The target was a pentapeptide repeat-containing protein from Halobacteria.

Target sequence: MSDSDYKIPNDDDVSPDDIHPGADLAGANLSKALLAEADLAGANLSGAVLTRASLREANLVEADLSDAKLNRAVFREANLTEANLSNASLTTTNLTGADLSDADLTDARCPAADVSDADLTGANVSDAHLLNY

Starting binder sequence: GPEQTYENRGYRYTIRYSKERPNTLILIIRDLNDDDEDALVEFAVIGDDFDDDDSKVKLSLIDDDGDEDPDHTVTVTLRQIKRLMGQKKILN

Co-folded model of the target and the binder:
């Protein structure tokens, strides 16, 4: 039962049915993907390209986004609790209202990322460069 | 006014007054460790007083069509932009 609202325009090997908890999406090209409200809890998105993707209100609890490219992506109100964002590129990423509690942002590249109203309780922001934190 | 370029923590920041819009600076951020075309972003910095560190400005991403992107707009102070660039002044 795929959600017909998911769009994955830039990776012929990924379909909406591949979007689920624990998915193996390492290195996938999800640029410009429309994944609002997707359940990707515990998914492996390490090294994935999510440039300009929309993950508004997505569940990414404990997801591995290490080394991912998230530039200009929208994670408005997403749940990123305990997510691994270490070494991710977050230039201009919209994280407004996101739950980033206990997330790992070590060495993330975050110029102009917007964390307004985000929950960063317990997050590791060592060497992250957050504009409005 | 003249263009200024700074480097801080692996990023290059280029800032100048807009030639097209009043009350607007253009800020370009380049990640020096990323050759991807999306590693370079351009912002309009829109405000009323660029000599007051506590003044609030709108930092709006400029998309490929030259339009402000409402999903990537944030209100910050000039002080916060200086901290991002590692500088005590926006423009010399």
């Amino acid at each position: 039962m795929s959600d017909s609202d998911y769009k994955i325009p830039n990776d012929d090997d990924v379909s909406p049915d591949d979007i689920h908890p624990g998915a193996d999406l390492a290195g996938a090209n999800l640029s410009k993907a429309l994944l609002a409200e997707a359940d990707l809890a515990g998914a492996n998105l390490s090294g994935a390209v999510l440039t300009r993707a929309s993950l508004r209100e997505a569940n990414l609890v404990e997801a591995d986004l290490s080394d991912a490219k998230l530039n200009r992506a929208v994670f408005r109100e997403a749940n990123l609790t305990e997510a691994n964002l270490s070494n991710a590129s977050l230039t201009t990423t919209n994280l407004t209202g996101a739950d980033l509690s206990d997330a790992d942002l070590t060495d993330a590249r975050c110029p102009a990322a917007d964390v307004s109203d985000a929950d960063l309780t317990g997050a590791n922001v060592s060497d992250a460069h957050l504009l409005n934190y | 006014g003249p263009e200024q370029t700074y480097e801080n923590r692996g990023y290059r920041y280029t800032i100048r007054y807009s030639k097209e819009r009043p009350n607007t600076l253009i800020l370009i951020i380049r990640d020096l460790n990323d050759d991807d075309e999306d590693a370079l972003v351009e912002f309009a910095v829109i405000g009323d007083d660029f000599d007051d560190d506590d003044s609030k400005v709108k930092l709006s991403l400029i998309d490929d069509d030259g339009d402000e992107d409402p999903d990537h707009t944030v209100t910050v102070t000039l002080r916060q932009i200086k901290r991002l660039m590692g500088q005590k002044k926006i423009l010399n």

All structures and effects on binding reported here were computed, and none was measured.

Mutation of binder histidine 72 to valine sharply decreased predicted affinity relative to the starting design, which served as the initial template. From its loop, His72 had packed against target Arg72 and Thr92 and hydrogen-bonded to their backbones. The short, branched valine side chain cannot form such bonds, and the mutant could not be placed reliably on the target.

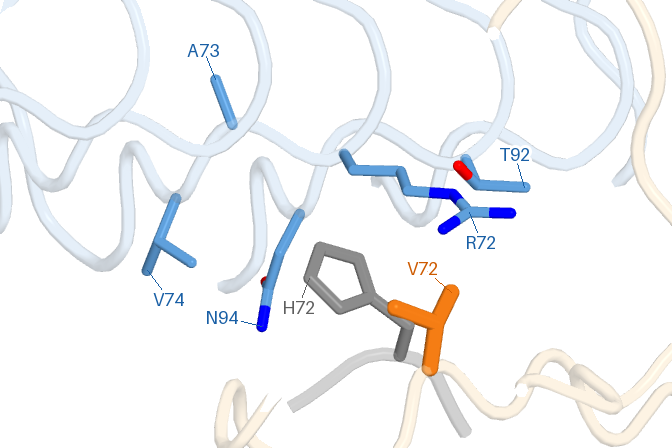
Binder histidine 72 (gray) to valine (orange), with target Arg72, Ala73, Val74, Thr92 and Asn94 in blue. Each close-up shows one of several predicted models, with close polar atoms joined by dashes; the text goes by what most predictions agree on, which may be fewer bonds.

Changing binder valine 74 to lysine, in strand 6, was predicted to be tolerated, with no net gain. Lysine kept the contact with target Asp114, reached Leu131 and Tyr133, and hydrogen-bonded to the Ala113 backbone. Binder Gln80 also engaged target Asn132 and Tyr133, while binder Val76 lost its packing against Leu131. The gains and losses may have cancelled out, and the template was unchanged.

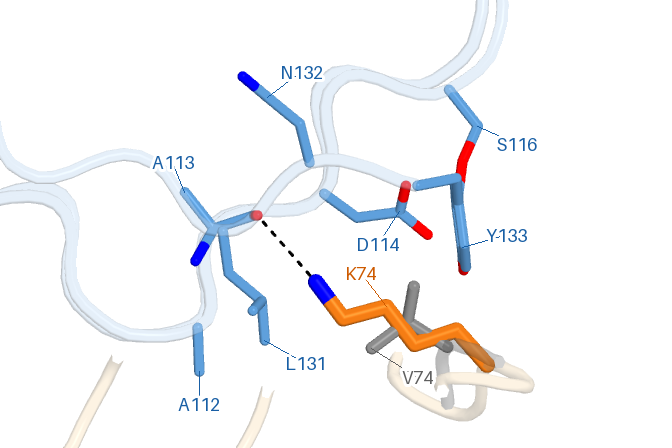
Binder valine 74 to lysine, near target Ala113, Asp114, Leu131 and Tyr133.

The arginine 83 to asparagine mutant, in binder helix 1, scored level with the template. Arginine had hydrogen-bonded to the backbone of target Leu130, whereas asparagine only grazed His129. Binder Tyr11 also lost contact with target Arg109. Neither loss carried an evident cost in this mutant.

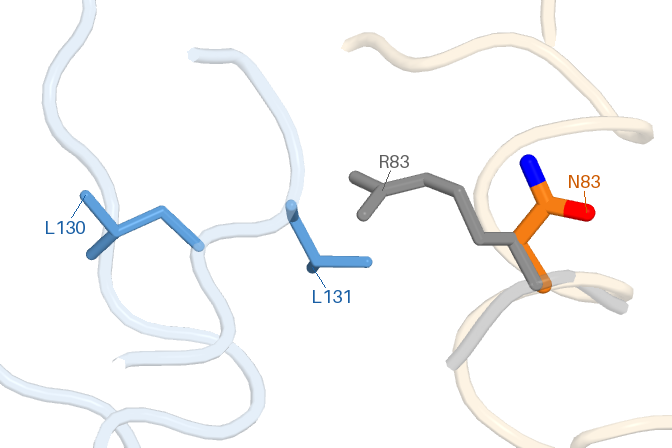
Binder arginine 83 to asparagine, beside target Leu130 and Leu131.

Mutating binder arginine 9 to methionine left predicted binding about the same. This loop residue still lay against target His129 but no longer hydrogen-bonded to the Asp127 backbone. Methionine resembles the nonpolar stem of arginine, so the charged tip appeared to contribute little.

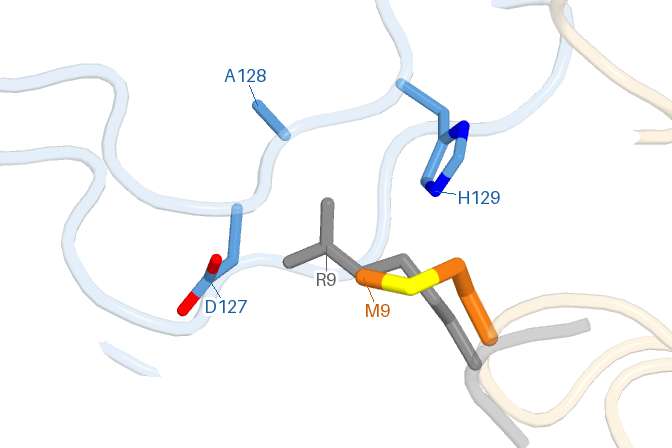
Binder arginine 9 to methionine, with target Asp127, Ala128 and His129.

With binder histidine 72 changed to asparagine, predicted binding was much weaker. No dependable model of the complex emerged. Asparagine can sometimes reproduce the hydrogen bonds of histidine, but it has no ring to lay against target Arg72 and Thr92, which suggested that polarity alone was insufficient here.

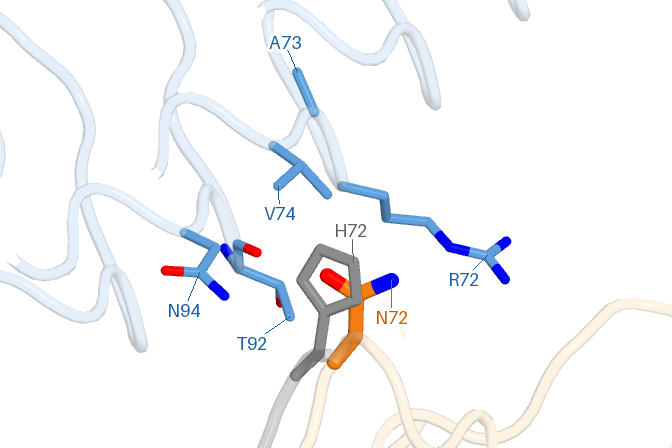
Binder histidine 72 to asparagine, near target Arg72, Thr92 and Asn94.

Mutation of binder arginine 83 to glutamine was predicted to be neutral. The hydrogen bond to the backbone of target Leu130 disappeared, and glutamine formed no persistent contact in its place. Like the asparagine result at this helix position, this implied that the bond was dispensable.

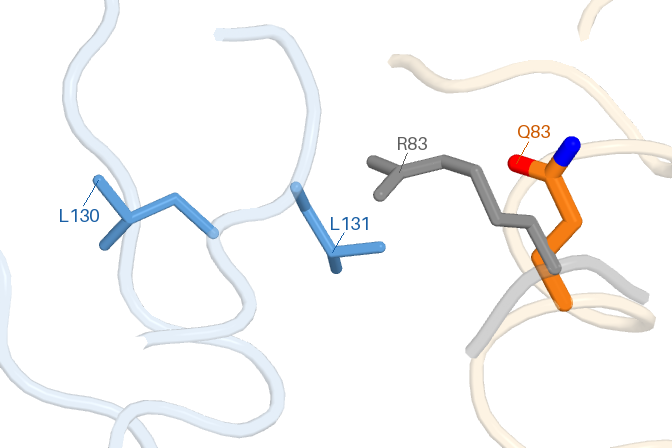
Binder arginine 83 to glutamine, with target Leu130 and Leu131.

The leucine 61 to lysine mutant, in binder strand 5, scored far below the template. Leu61 had rested against target Arg72 and Thr92, the same residues engaged by binder His72, and the mutant had no well-defined binding mode. Lysine probably disrupted this nonpolar packing while bringing a positive charge close to the target arginine.

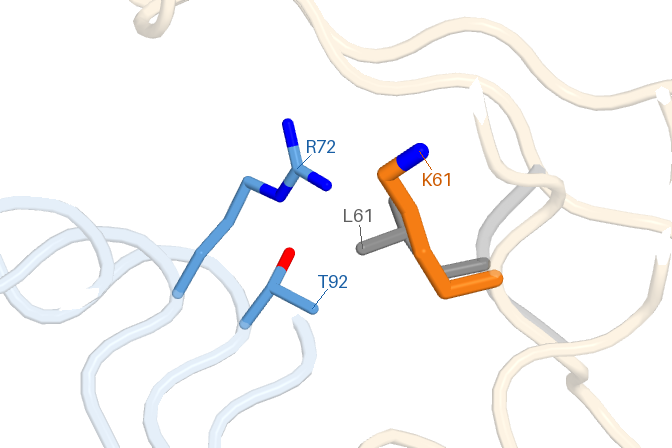
Binder leucine 61 to lysine, beside target Arg72 and Thr92.

Changing binder threonine 73 to tyrosine decreased predicted affinity. This strand 6 threonine had only brushed target Asp114, yet the mutant could not be positioned with confidence. So marginal a contact did not explain the loss, although the bulky ring may have disturbed the neighbouring binder residues.

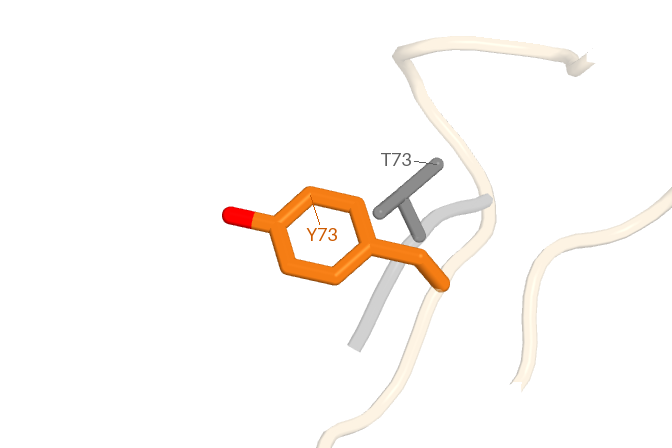
Binder threonine 73 to tyrosine, with no target residue near enough to be drawn.

Mutation of binder histidine 72 to tryptophan was predicted to be severely damaging. The complex became too uncertain for contacts to be assigned. Tryptophan offers both an aromatic surface and a hydrogen-bond donor, but its fused rings were probably too large for the space histidine had occupied against target Arg72 and Thr92.

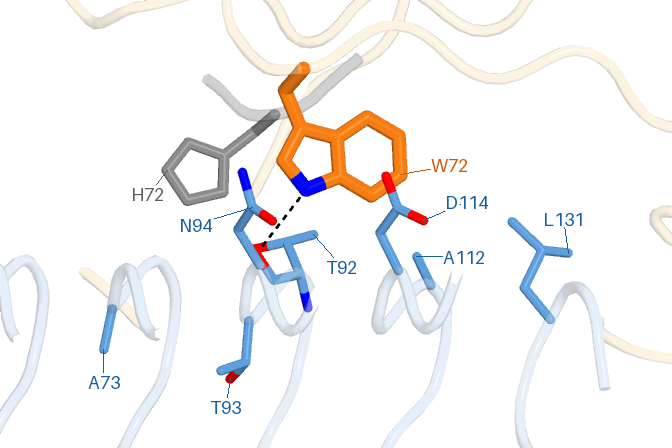
Binder histidine 72 to tryptophan, near target Thr92, Asn94, Ala112 and Asp114.

The binder histidine 72 to phenylalanine mutant scored below the template, though by less than the earlier mutants at this position. Its ring still packed against target Arg72 and Thr92 and also met target Val74 and Asn94, but the backbone hydrogen bonds were gone. A ring of similar size apparently preserved the fit, while the extra packing did not make up for the polar interactions.

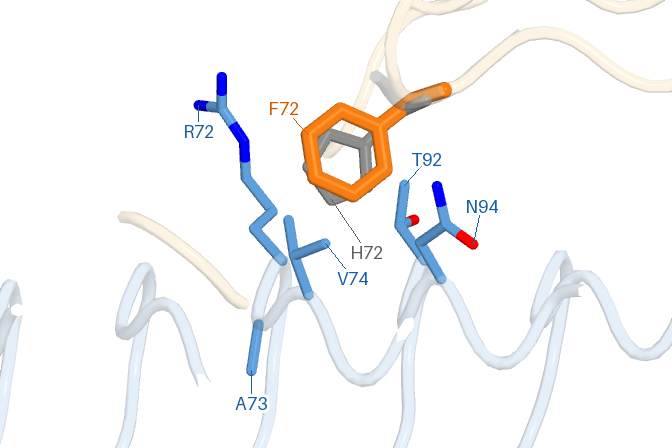
Binder histidine 72 to phenylalanine, with target Arg72, Val74, Thr92 and Asn94.

Changing binder arginine 9 to tyrosine had no appreciable effect on predicted affinity. Like methionine, tyrosine maintained the contact with target His129 and gave up the hydrogen bond to the Asp127 backbone. The position seemed to accept quite different large side chains, and arginine stayed in the template.

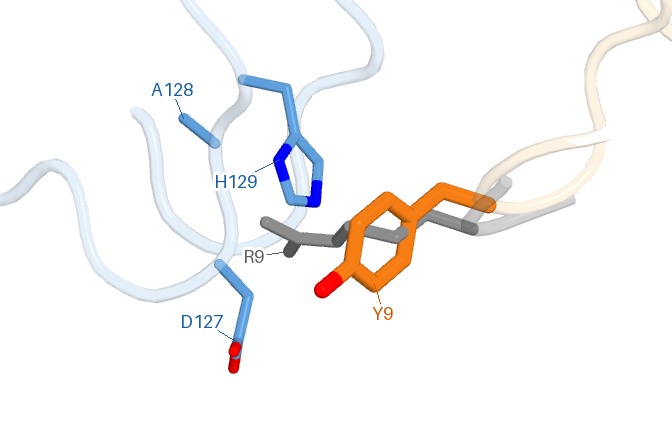
Binder arginine 9 to tyrosine, beside target Asp127, Ala128 and His129.

In binder helix 1, glutamine 80 to histidine was predicted to be tolerated, without benefit. Both side chains made only glancing contact with target Leu131 and Asn132, so the exchange altered little at the interface and was not retained.

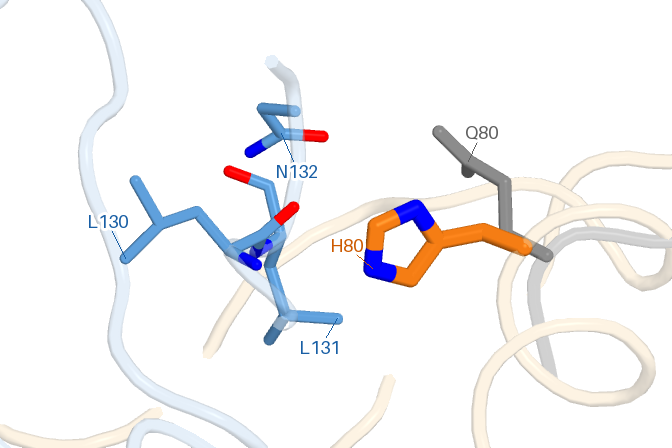
Binder glutamine 80 to histidine, near target Leu130, Leu131 and Asn132.

Mutating binder histidine 72 to serine greatly weakened predicted binding. No reliable bound arrangement was found. Serine was presumably too short either to pack against target Arg72 and Thr92 or to reach their backbones with its hydroxyl group.

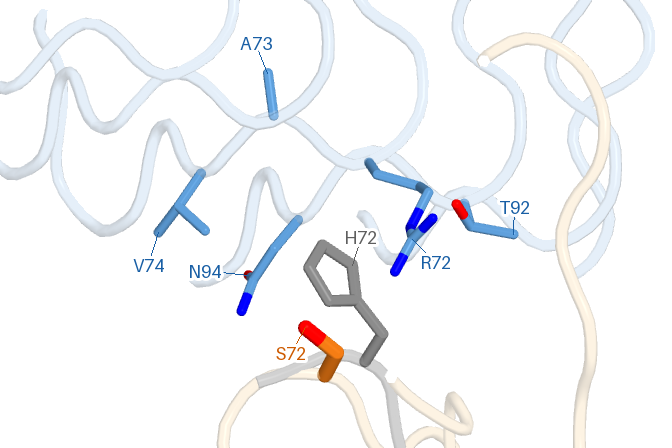
Binder histidine 72 to serine, with target Arg72, Thr92 and Asn94.

Mutation of tyrosine 11 to phenylalanine, in binder strand 2, increased predicted affinity, and this mutant became the template. Both rings packed against target Arg109 and Pro111, so the contacts alone did not account for the gain. One possibility was that the tyrosine hydroxyl had been partly shielded from water without a good hydrogen-bond partner, a cost that phenylalanine would avoid.

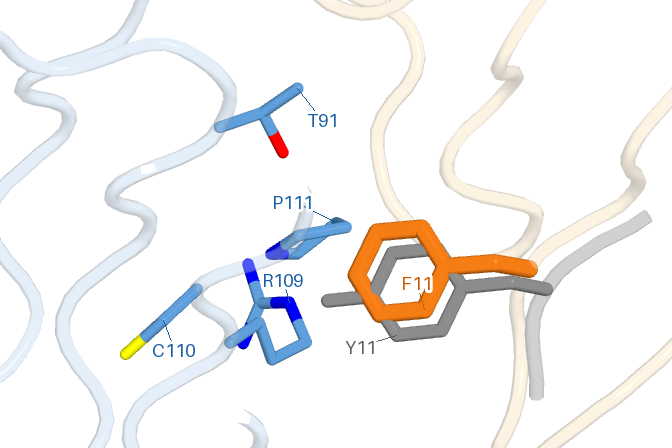
Binder tyrosine 11 to phenylalanine, beside target Thr91, Arg109 and Pro111.

On this template, binder phenylalanine 11 to arginine was predicted to be highly damaging. Arginine stayed in contact with target Pro111 but not Arg109, and binder His72 lost its hydrogen bond to the backbone of target Thr92. Removal of the ring and repulsion from Arg109 may have shifted the binder enough to affect another part of the interface. Phe11 was kept.

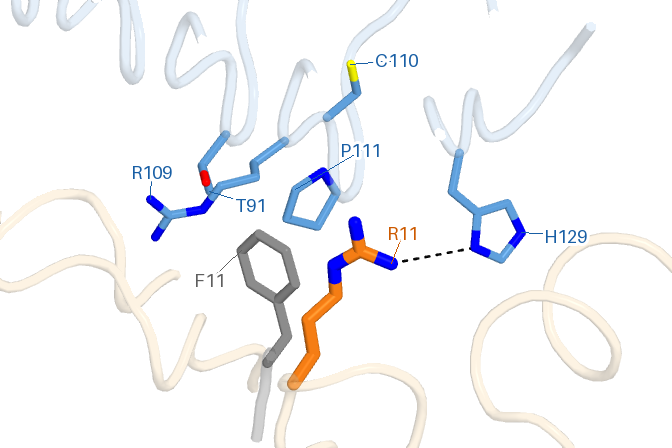
Binder phenylalanine 11 to arginine, near target Arg109, Pro111 and His129.

With binder valine 74 changed to methionine, predicted binding was stronger, and the mutation joined Phe11 in the template. Valine had contacted only target Asp114, whereas methionine also reached Ala112 and Leu131. Its longer, flexible side chain probably covered this surface better. Lysine had offered similar reach without benefit, suggesting that the absence of charge mattered too.

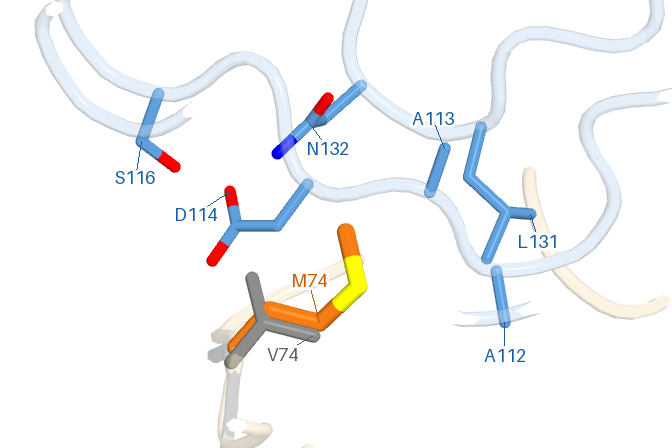
Binder valine 74 to methionine, with target Ala112, Asp114 and Leu131.

Valine 41 to aspartate, in binder strand 4, was predicted to be advantageous and was carried forward. Valine had simply rested against target Arg72, while aspartate formed a salt bridge with it and a hydrogen bond to target Thr92. The backbone of binder Leu40 also gained a hydrogen bond to Arg72, although binder Met74 lost contact with target Ala112. Pairing the arginine with a carboxylate appeared to outweigh the lost packing.

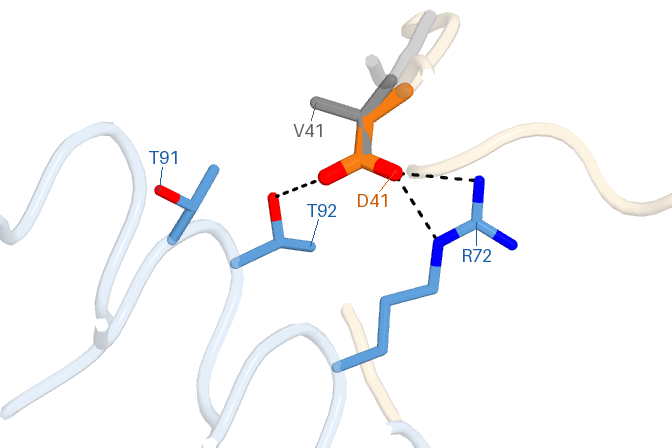
Binder valine 41 to aspartate, beside target Arg72, Thr91 and Thr92.

The binder methionine 74 to glutamine mutant scored about the same as the updated template. There, methionine had packed against target Asp114, Leu131 and Asn132. Glutamine kept only the Asp114 contact but added a hydrogen bond to the Ala112 backbone. An uncharged side chain of similar length could apparently trade packing for a polar interaction, and Met74 remained in place.

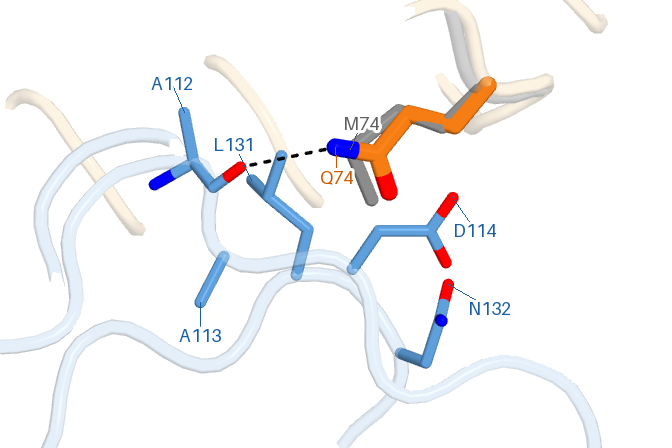
Binder methionine 74 to glutamine, near target Ala112, Asp114, Leu131 and Asn132.

Changing leucine 59 to aspartate, in binder strand 5, caused a large decrease in predicted affinity. Leucine had only skimmed target Ala112 and Leu131, and the mutant gave no trustworthy complex, so direct contacts did not explain the size of the effect. A charge in these nonpolar surroundings may have been costly to bury, or aspartate may have destabilized the strand.

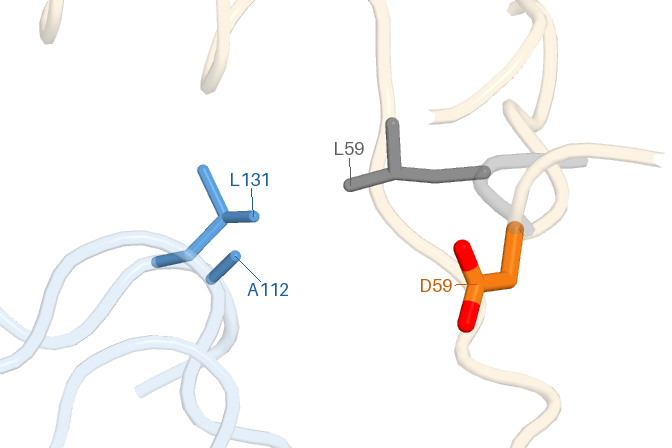
Binder leucine 59 to aspartate, overlaid on the template's bound position, with target Ala112 and Leu131.

The best design combined tyrosine 11 to phenylalanine, valine 74 to methionine and valine 41 to aspartate. Its predicted binding was much stronger than that of the starting design, and its interface was modelled with confidence.

Final binder sequence: GPEQTYENRGFRYTIRYSKERPNTLILIIRDLNDDDEDALDEFAVIGDDFDDDDSKVKLSLIDDDGDEDPDHTMTVTLRQIKRLMGQKKILN

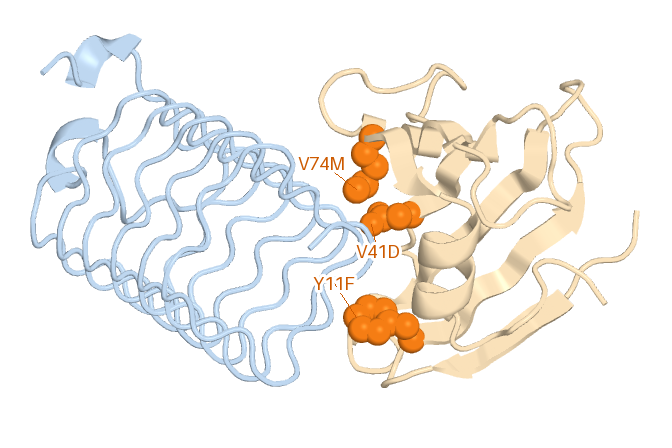
The whole final complex, with the target in pale blue, the binder in pale orange and the side chains that differ from the start as orange spheres.

Overall, the predictions favoured a binder anchored on the target loops bearing Arg72 and Thr92. This site was best served by histidine at binder position 72, which combined a compact ring with hydrogen bonds to the target backbone, alongside a nonpolar leucine at 61 and an acidic side chain at 41. Target Arg109 and Pro111 preferred an aromatic ring without a hydroxyl at binder position 11, and the surface around target Asp114 suited a long, uncharged residue such as methionine or glutamine at 74. The final model also included nonpolar packing by binder Ile29, Phe43, Val76 and Leu84, and salt bridges from binder Asp31 and Asp34 to target Arg109 and Lys69, respectively, although these positions were not varied.

Binder positions 9, 80 and 83 accepted the substitutions tested but offered no predicted gain. The predictions argued against replacing binder His72, placing positive charge at 11 or 61 opposite the target's arginines, or introducing aspartate at 59 or a bulky tyrosine at 73, even though the original residues at 59 and 73 made little contact with the target.